The binder covered a largely helical surface of the mannose-specific IIA component of the phosphotransferase system (PTS) from Oceanotoga. Two helical stretches and the loop between them presented a mixture of hydrophobic side chains and hydrogen-bonding groups.

Target sequence: MIGIVVSSHGNLAEGVLDSLGMIMGVPENVKAVCLKNNLGIEEFNKQLSKTLNEVKSSDGVLILTDLQSGTPYNSSVYFSTSKLFDFEIEIIAGLNLGMLLEVCAQRDFSNLKSLKTIALNAGRQSINSFEKILDIDEQEEEL

Starting nanobody: DVQLQASGGGSVQAGGSLRLSCVASQNISRFLVLGWYRQVPGSQRERVALIVDDETDYAGSVEGRFTISRDNAKNSIYLQMNNLKPEDSAVYYCRASRVLDYWGQGTQVTVSS

Predicted structure:
């Protein structure tokens, strides 16, 4: 089972997990790590490292972060490129609820590489707007 | 509710070819993941080939021999299987998924030595 870590500035990661729990229940090996205002980067990195070990498996770990180049993202890149862990780590920025939902639905049917692709596509495809359909006569304006 | 109908299985000699088909009851463009999986009795179902959006992914054991494709106009997913080996013998299941899973009923592939 691929492990999932959700990480963010502030409580966003915990909030997305709370929403996931309302929709599909919280599955195993999905954990949040939040960067809090009152905690330094050193404490955040200790929590991230601990959480990676809690969800680790031979199938790897996917980390979903809020902002590219933010502390959660940068710390995740550091851990993925170091030799501190004996499992594969992939990282995505731009976390949203649609991304997390799809990742949890697909992770038992995918390898880590495919799950990363699934997460990117699901996250992008979950961003939509309402499209008002106008009458055809009103759309045929002056040329 | 989506229904998937798998077909094209059969018996073939090693080195032969088969083409599996899976017809969906709904437009397959609505799904994020289209794929083929296989299962040997007593084992877990394993990934064979996926389409995620426009990207394909293959299990290492079939890469270069199998090709997954789709035809959106026919609501169909295909698996072209070339240079078949006895180890490819299994029940093959098609899958279409976005959050929810829809599976075909399976089609038996048997490859003789």
């Amino acid at each position: 089972m691929i492990g999932i870590v959700v990480s963010s500035h502030g409580n966003l990661a915990e909030g997305v997990l709370d929403s996931l729990g309302m929709i599909m229940g919280v599955p195993e090996n999905v954990k949040a790590v939040c960067l809090k205002n009152n905690l330094g980067i050193e404490e955040f990195n200790k929590q991230l490292s601990k959480t990676l070990n809690e969800v680790k498996s031979s199938d790897g770990v996917l980390i979903l972060t809020d902002l590219q180049s933010g502390t959660p993202y940068n710390s995740s890149v550091y851990f993925s490129t170091s030799k501190l862990f004996d499992f594969e780590i992939e990282i995505i920025a731009g976390l949203n609820l649609g991304m997390l939902l799809e990742v949890c639905a697909q992770r038992d049917f995918s390898n880590l590489k495919s799950l990363k692709t699934i997460a990117l596509n699901a996250g992008r495809q979950s961003i939509n707007s309402f499209e008002k359909i106008l009458d055809i006569d009103e759309q045929e304006e002056e040329l | 509710d989506v229904q998937l109908q798998a077909s094209g299985g059969g018996s073939v000699q090693a080195g032969g070819s088969l083409r599996l088909s899976c017809v969906a009851s709904q437009n397959i463009s609505r799904f994020l993941v289209l794929g083929w999986y296989r299962q040997v009795p007593g084992s877990q179902r394993e990934r064979v080939a996926l389409i995620v959006d426009d990207e394909t992914d293959y299990a290492g054991s079939v890469e270069g021999r199998f090709t997954i494709s789709r035809d959106n106009a026919k609501n169909s997913i295909y698996l072209q299987m070339n240079n078949l080996k006895p180890e490819d013998s299994a029940v093959y299941y098609c899958r279409a998924s976005r959050v929810l899973d829809y599976w075909g009923q399976g089609t038996q592939v048997t490859v003789s030595s």

All structures and binding effects described here were computed, not measured. Residues are numbered sequentially along each chain, without antibody conventions.

At the start, the binder's CDR3 made hydrogen bonds to target Glu102, Gln106 and Gln125, while CDR2 lay along target Ser114, Thr117, Ile118 and Asn121. CDR1 bridged the helices, and framework residues Tyr37 and Trp103 rested against the target's Phe109. Each mutant was made from, and compared with, the best design so far, called the incumbent.

## Mutant 1

With Leu50 to Phe, Glu55 to Asp and Asp57 to Leu, predicted binding was far weaker than in the incumbent. Glu55 and Asp57 had hydrogen-bonded to target Thr117 and Ser114, respectively, while Leu50 grazed the target's loop. The mutant could not be placed reliably, and no single mutation could be blamed.

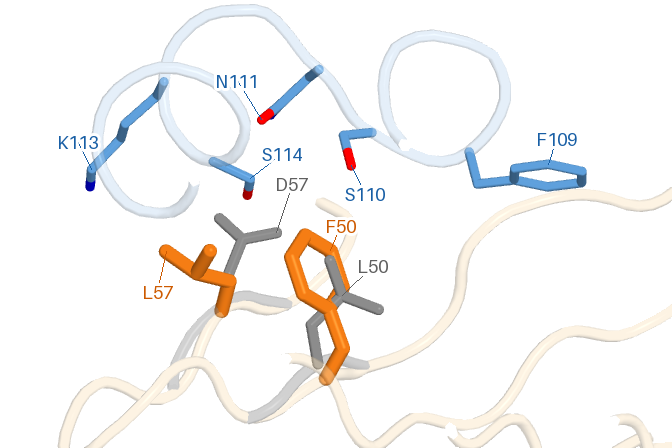
Asp57 to Leu and Leu50 to Phe are overlaid on the earlier pose near target Phe109 and Ser114, with old side chains gray, new ones orange and target residues blue. Dashes in these pictures mark polar contacts in a single prediction; some don't hold up in repeat predictions, and the text doesn't count them.

## Mutant 2

Leu50 to Ser, Val52 to Tyr and Arg98 to His were together predicted to weaken binding greatly. Val52 had packed against target Thr117 and Ile118, and Arg98 had hydrogen-bonded to target Gln125. No dependable complex emerged to show which change mattered.

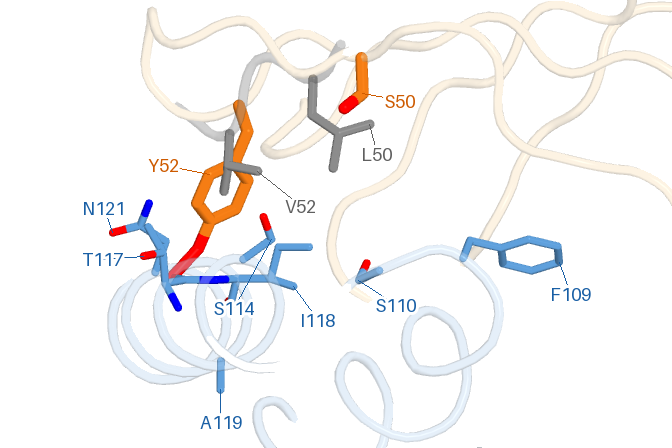
Val52 to Tyr and Leu50 to Ser appear beside target Phe109, Thr117 and Ile118.

## Mutant 3

Modelled binding was severely impaired by Leu50 to Gly. The leucine had only brushed target Phe109, Ser110 and Ser114, so its contacts did not explain the loss of a defined binding mode. It may have supported the shape of CDR2, which a flexible glycine would do poorly.

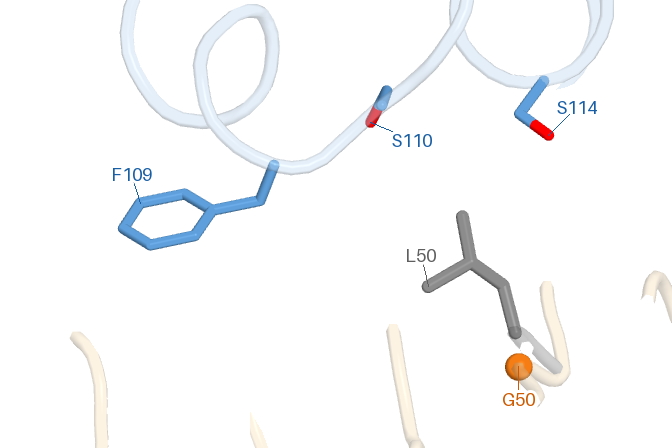
Leu50 to Gly is shown with target Phe109, Ser110 and Ser114.

## Mutant 4

All told, the mutant combining Asp57 to Thr, Arg95 to Leu and Arg98 to Met was predicted to bind far more weakly. The original residues had hydrogen-bonded to target Ser114, Gln106 and Gln125, respectively. Leucine and methionine lack arginine's side-chain donors, perhaps one reason that no convincing complex formed.

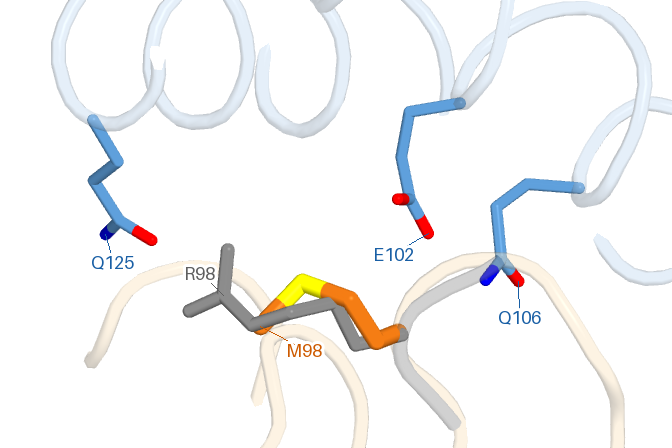
Arg98 to Met is overlaid on the earlier pose near target Glu102, Gln106 and Gln125.

## Mutant 5

The Val99 to Pro mutant lost much of its predicted affinity. The backbone of Val99 had hydrogen-bonded to target Glu102. Proline has no amide hydrogen and restricts the backbone, and either property could explain why the binder found no clear position.

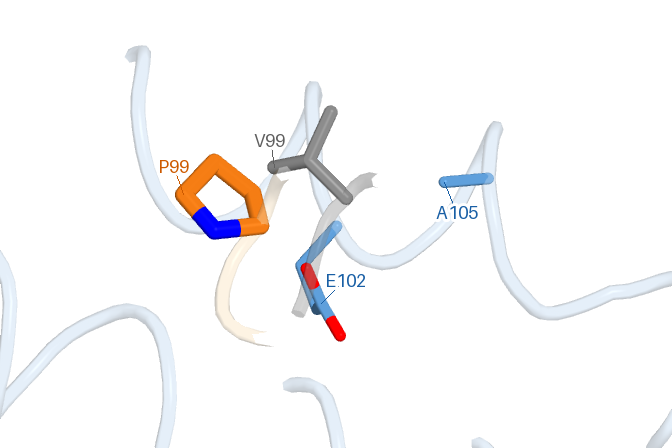
Val99 to Pro appears beside target Glu102 and Ala105.

## Mutant 6

Against the incumbent, Arg95 to Gly, Ser97 to Gly and Val99 to Ile gave far weaker computed binding. The glycines removed both side chains that had hydrogen-bonded to target Gln106 and may have loosened CDR3. With three changes and no reliable structure, isoleucine could not be judged separately.

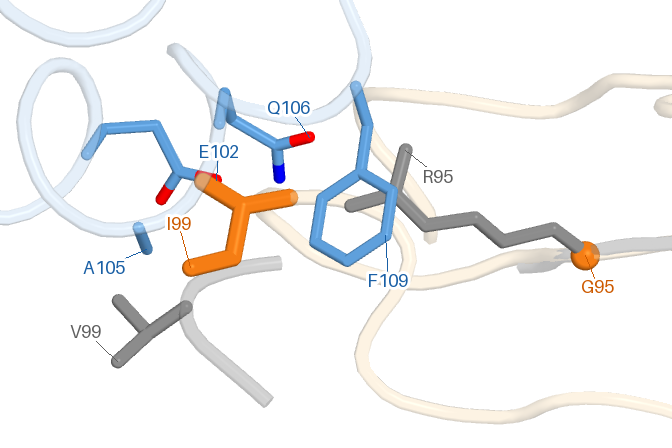
Val99 to Ile and Arg95 to Gly are overlaid on the earlier pose near target Glu102, Gln106 and Phe109.

## Mutant 7

With Val99 to Leu, predicted binding was stronger than in the incumbent. Leucine kept the backbone hydrogen bond to target Glu102 and added packing against both that residue and target Leu101, probably because it reaches farther than valine. Elsewhere, binder Glu55 gained packing against target Thr117, while binder Val33 lost its packing against target Gln106. This mutant replaced the starting design as the incumbent.

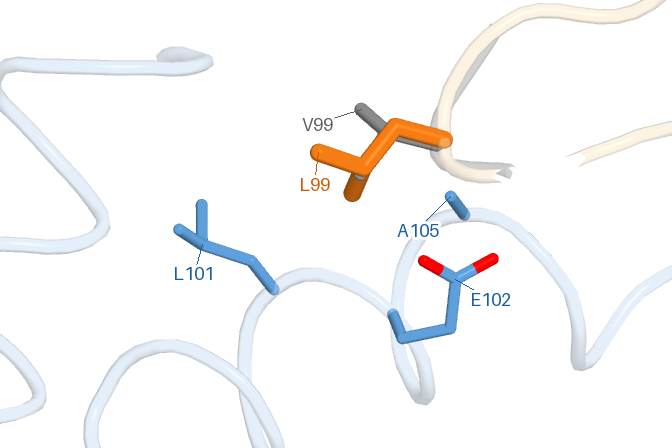
Val99 to Leu is shown with target Leu101, Glu102 and Ala105.

## Mutant 8

Asp57 to Trp was predicted to weaken binding sharply. Aspartate had hydrogen-bonded to target Ser114, and the mutant had no trustworthy placement. Loss of that bond, loss of charge or the bulk of the indole ring could have been responsible.

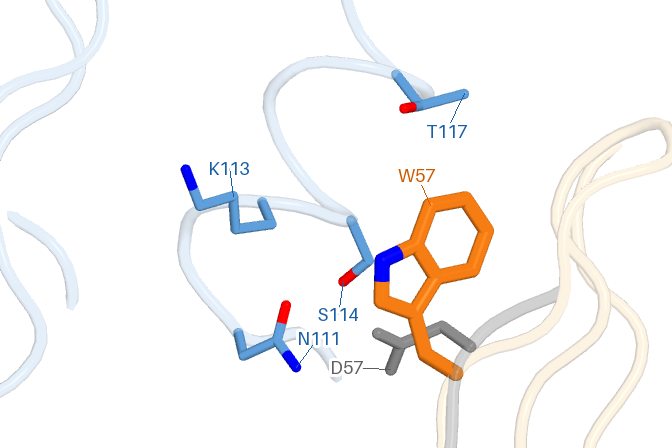
Asp57 to Trp appears beside target Lys113, Ser114 and Thr117.

## Mutant 9

Modelled binding was greatly impaired by Val52 to Leu, Asp57 to Ser and Arg95 to Ser. Short serines may have failed to maintain the hydrogen bonds to target Ser114 and Gln106, while leucine added bulk beside target Thr117 and Ile118. The complex was too uncertain to confirm either idea.

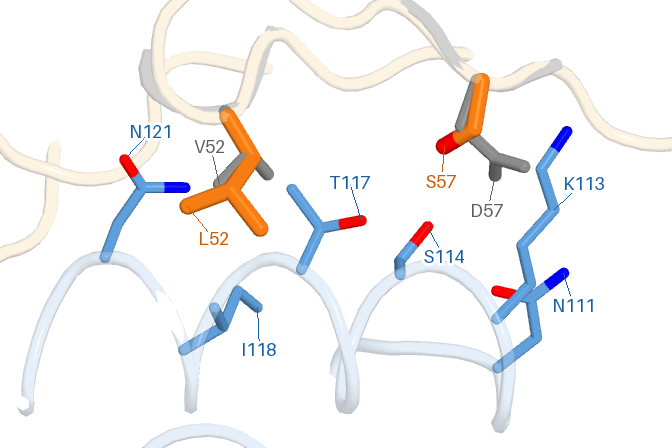
Val52 to Leu and Asp57 to Ser are overlaid on the earlier pose near target Ser114, Thr117 and Ile118.

## Mutant 10

Overall, the mutant carrying Leu32 to Tyr, Leu50 to Asn and Ser97 to Ile bound far more weakly in the prediction. Leu32 had rested against target Glu102, Asn121 and Ala122, and Ser97 had hydrogen-bonded to target Gln106. No clear binding mode remained, with crowding, the lost hydroxyl and the removal of Leu50 all possible causes.

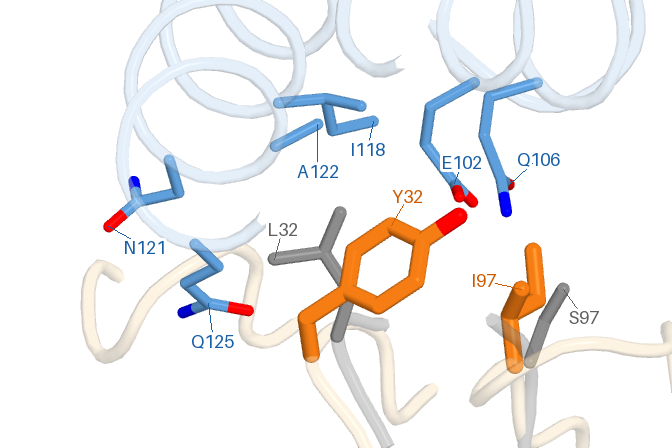
Leu32 to Tyr and Ser97 to Ile are overlaid on the earlier pose near target Glu102, Gln106 and Ala122.

## Mutant 11

The mutant with Asp57 to Thr, Arg98 to Asn and Asp101 to Leu suffered a large loss of predicted affinity. Asp101 had only grazed target Phe109, so suspicion fell more naturally on the former hydrogen bonds to target Ser114 and Gln125. No reliable structure settled the question.

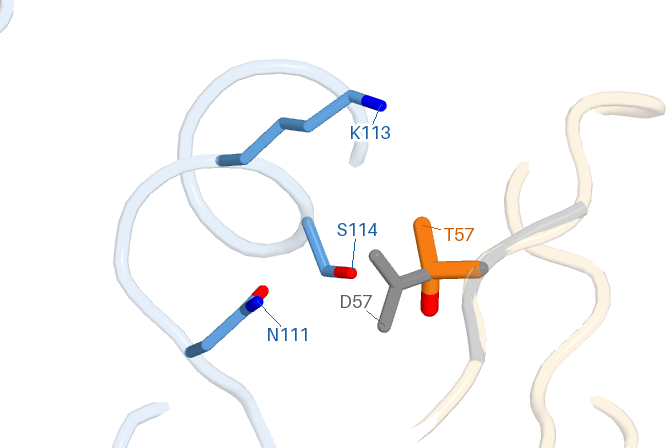
Asp57 to Thr is overlaid on the earlier pose near target Asn111, Lys113 and Ser114.

## Mutant 12

Against the incumbent, Val52 to Ala, Glu55 to Tyr and Asp101 to Ser gave stronger computed binding. Tyr55 gave up the hydrogen bond to target Thr117 but packed against both Thr117 and Ser114. Ala52 lost valine's packing and only brushed target Ile118 and Asn121, while Ser101, like aspartate, scarcely reached target Phe109.

Binder Val33 regained its packing against target Gln106, and binder Leu50 settled against target Ser114. A broad ring combined with a smaller neighbour may have seated CDR2 better, although no mutation was tested alone. All three were carried forward.

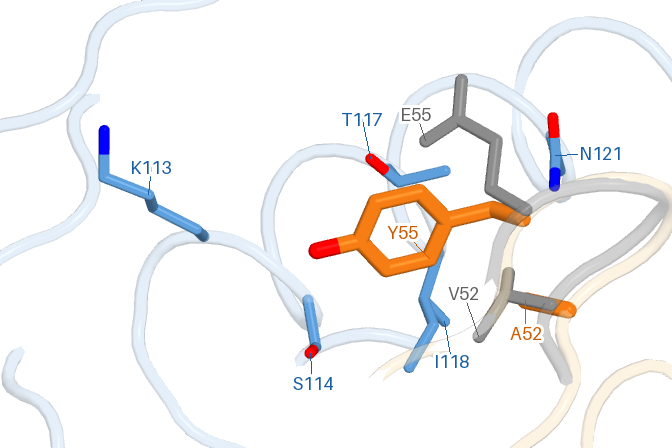
Glu55 to Tyr and Val52 to Ala are shown with target Ser114, Thr117 and Ile118.

## Mutant 13

With Tyr55 to Asp, Ser97 to Ala and Leu100 to Thr, predicted binding was weaker than in the incumbent. Asp55 packed against and hydrogen-bonded to target Thr117 but no longer covered Ser114, and Ala97 lost the hydrogen bond to target Gln106. Position 100 made no steady contact in either form. The losses apparently outweighed both the new bond and renewed packing of binder Asp53 against target Asn121.

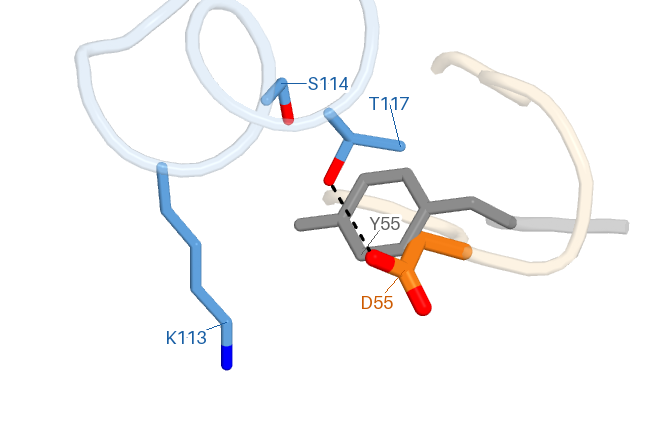
Tyr55 to Asp appears beside target Lys113, Ser114 and Thr117.

## Mutant 14

Asp53 to Glu, Ser97 to Asp and Arg98 to Tyr were together predicted to weaken binding greatly. Asp53 had touched target Asn121 only lightly, whereas Ser97 and Arg98 had hydrogen-bonded to target Gln106 and Gln125. Disruption of that CDR3 pair plausibly explained the lack of a well-defined complex.

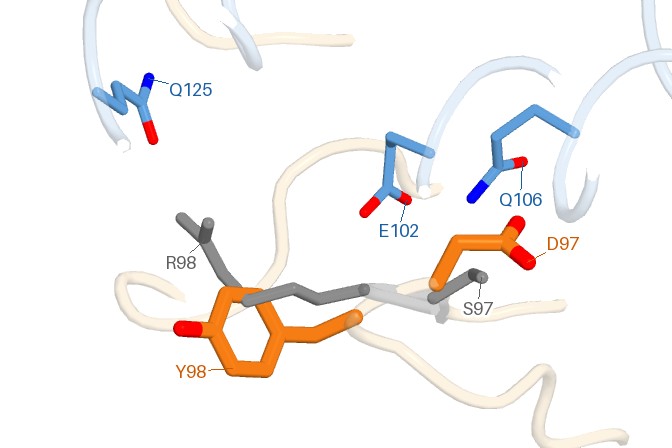
Arg98 to Tyr and Ser97 to Asp are overlaid on the earlier pose near target Gln106 and Gln125.

## Mutant 15

Modelled binding was severely impaired by Tyr55 to Arg. The ring had lain across target Ser114 and Thr117, and with arginine the binder could not be positioned reliably. Because glutamate and aspartate had each allowed a defined complex, the positive charge, close to target Lys113, seemed a likelier cause than loss of the ring alone.

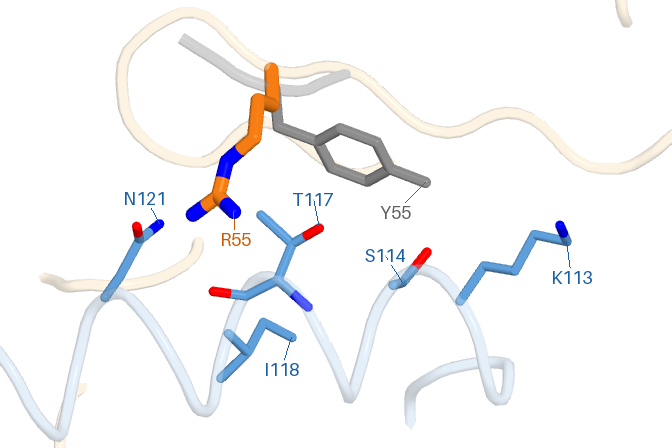
Tyr55 to Arg is overlaid on the earlier pose near target Lys113, Ser114 and Thr117.

## Mutant 16

All told, the mutant combining Asp53 to Glu, Thr56 to Ile and Leu100 to Ile was predicted to bind more strongly. Where aspartate had grazed target Asn121, the longer glutamate packed against it and hydrogen-bonded to target Gln125. Positions 56 and 100 made no steady target contact before or after, but indirect effects could not be excluded. All three mutations were kept.

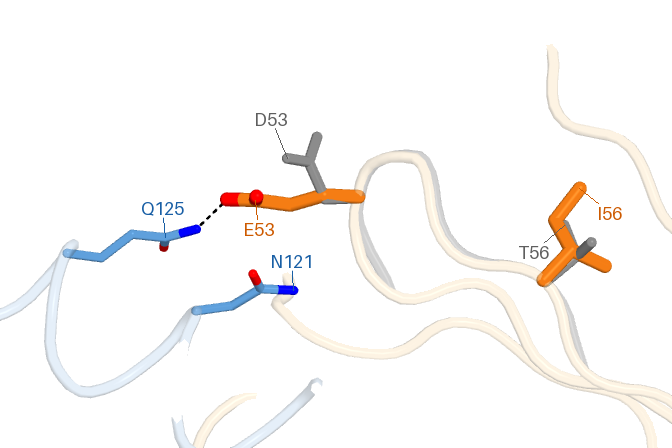
Asp53 to Glu and Thr56 to Ile are shown with target Asn121 and Gln125.

## The resulting design

Mutant 16 was the best design overall, with far stronger predicted binding than the starting nanobody. It carried Val52 to Ala, Asp53 to Glu, Glu55 to Tyr, Thr56 to Ile, Val99 to Leu, Leu100 to Ile and Asp101 to Ser.

Final sequence: DVQLQASGGGSVQAGGSLRLSCVASQNISRFLVLGWYRQVPGSQRERVALIAEDYIDYAGSVEGRFTISRDNAKNSIYLQMNNLKPEDSAVYYCRASRLISYWGQGTQVTVSS

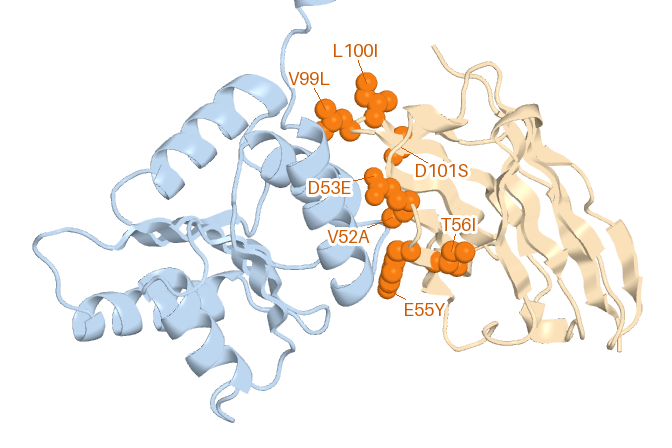
The whole final complex shows the target in pale blue, the binder in pale orange and the side chains that differ from the start as orange spheres.

In the confidently modelled final interface, binder Tyr37, Arg95 and Trp103 gathered around target Phe109, and binder Arg47 met target Asn111. The nonpolar Leu32 and Val33 of CDR1 lay across the helices. Every improved design retained the hydrogen bonds from binder Asp57 to target Ser114, from Arg95 and Ser97 to target Gln106, and from Arg98 to target Gln125.

Around this core, the predictions favored leucine at binder position 99, reaching target Leu101, the only gain isolated by a single mutation. In combination with other changes, they also favored an aromatic Tyr55 over target Ser114 and Thr117, a small Ala52 whose backbone hydrogen-bonded to target Asn121, and a Glu53 long enough to reach target Gln125.

The predictions argued directly against Gly50, Arg55, Trp57 and Pro99 in the binder. Every mutant that replaced Leu50 or Asp57 fared worse, as did every one that replaced Arg95, Ser97 or Arg98, although those three were never changed alone. On balance, the predictions favored preserving Leu50 and the polar core while extending the packing at its edges.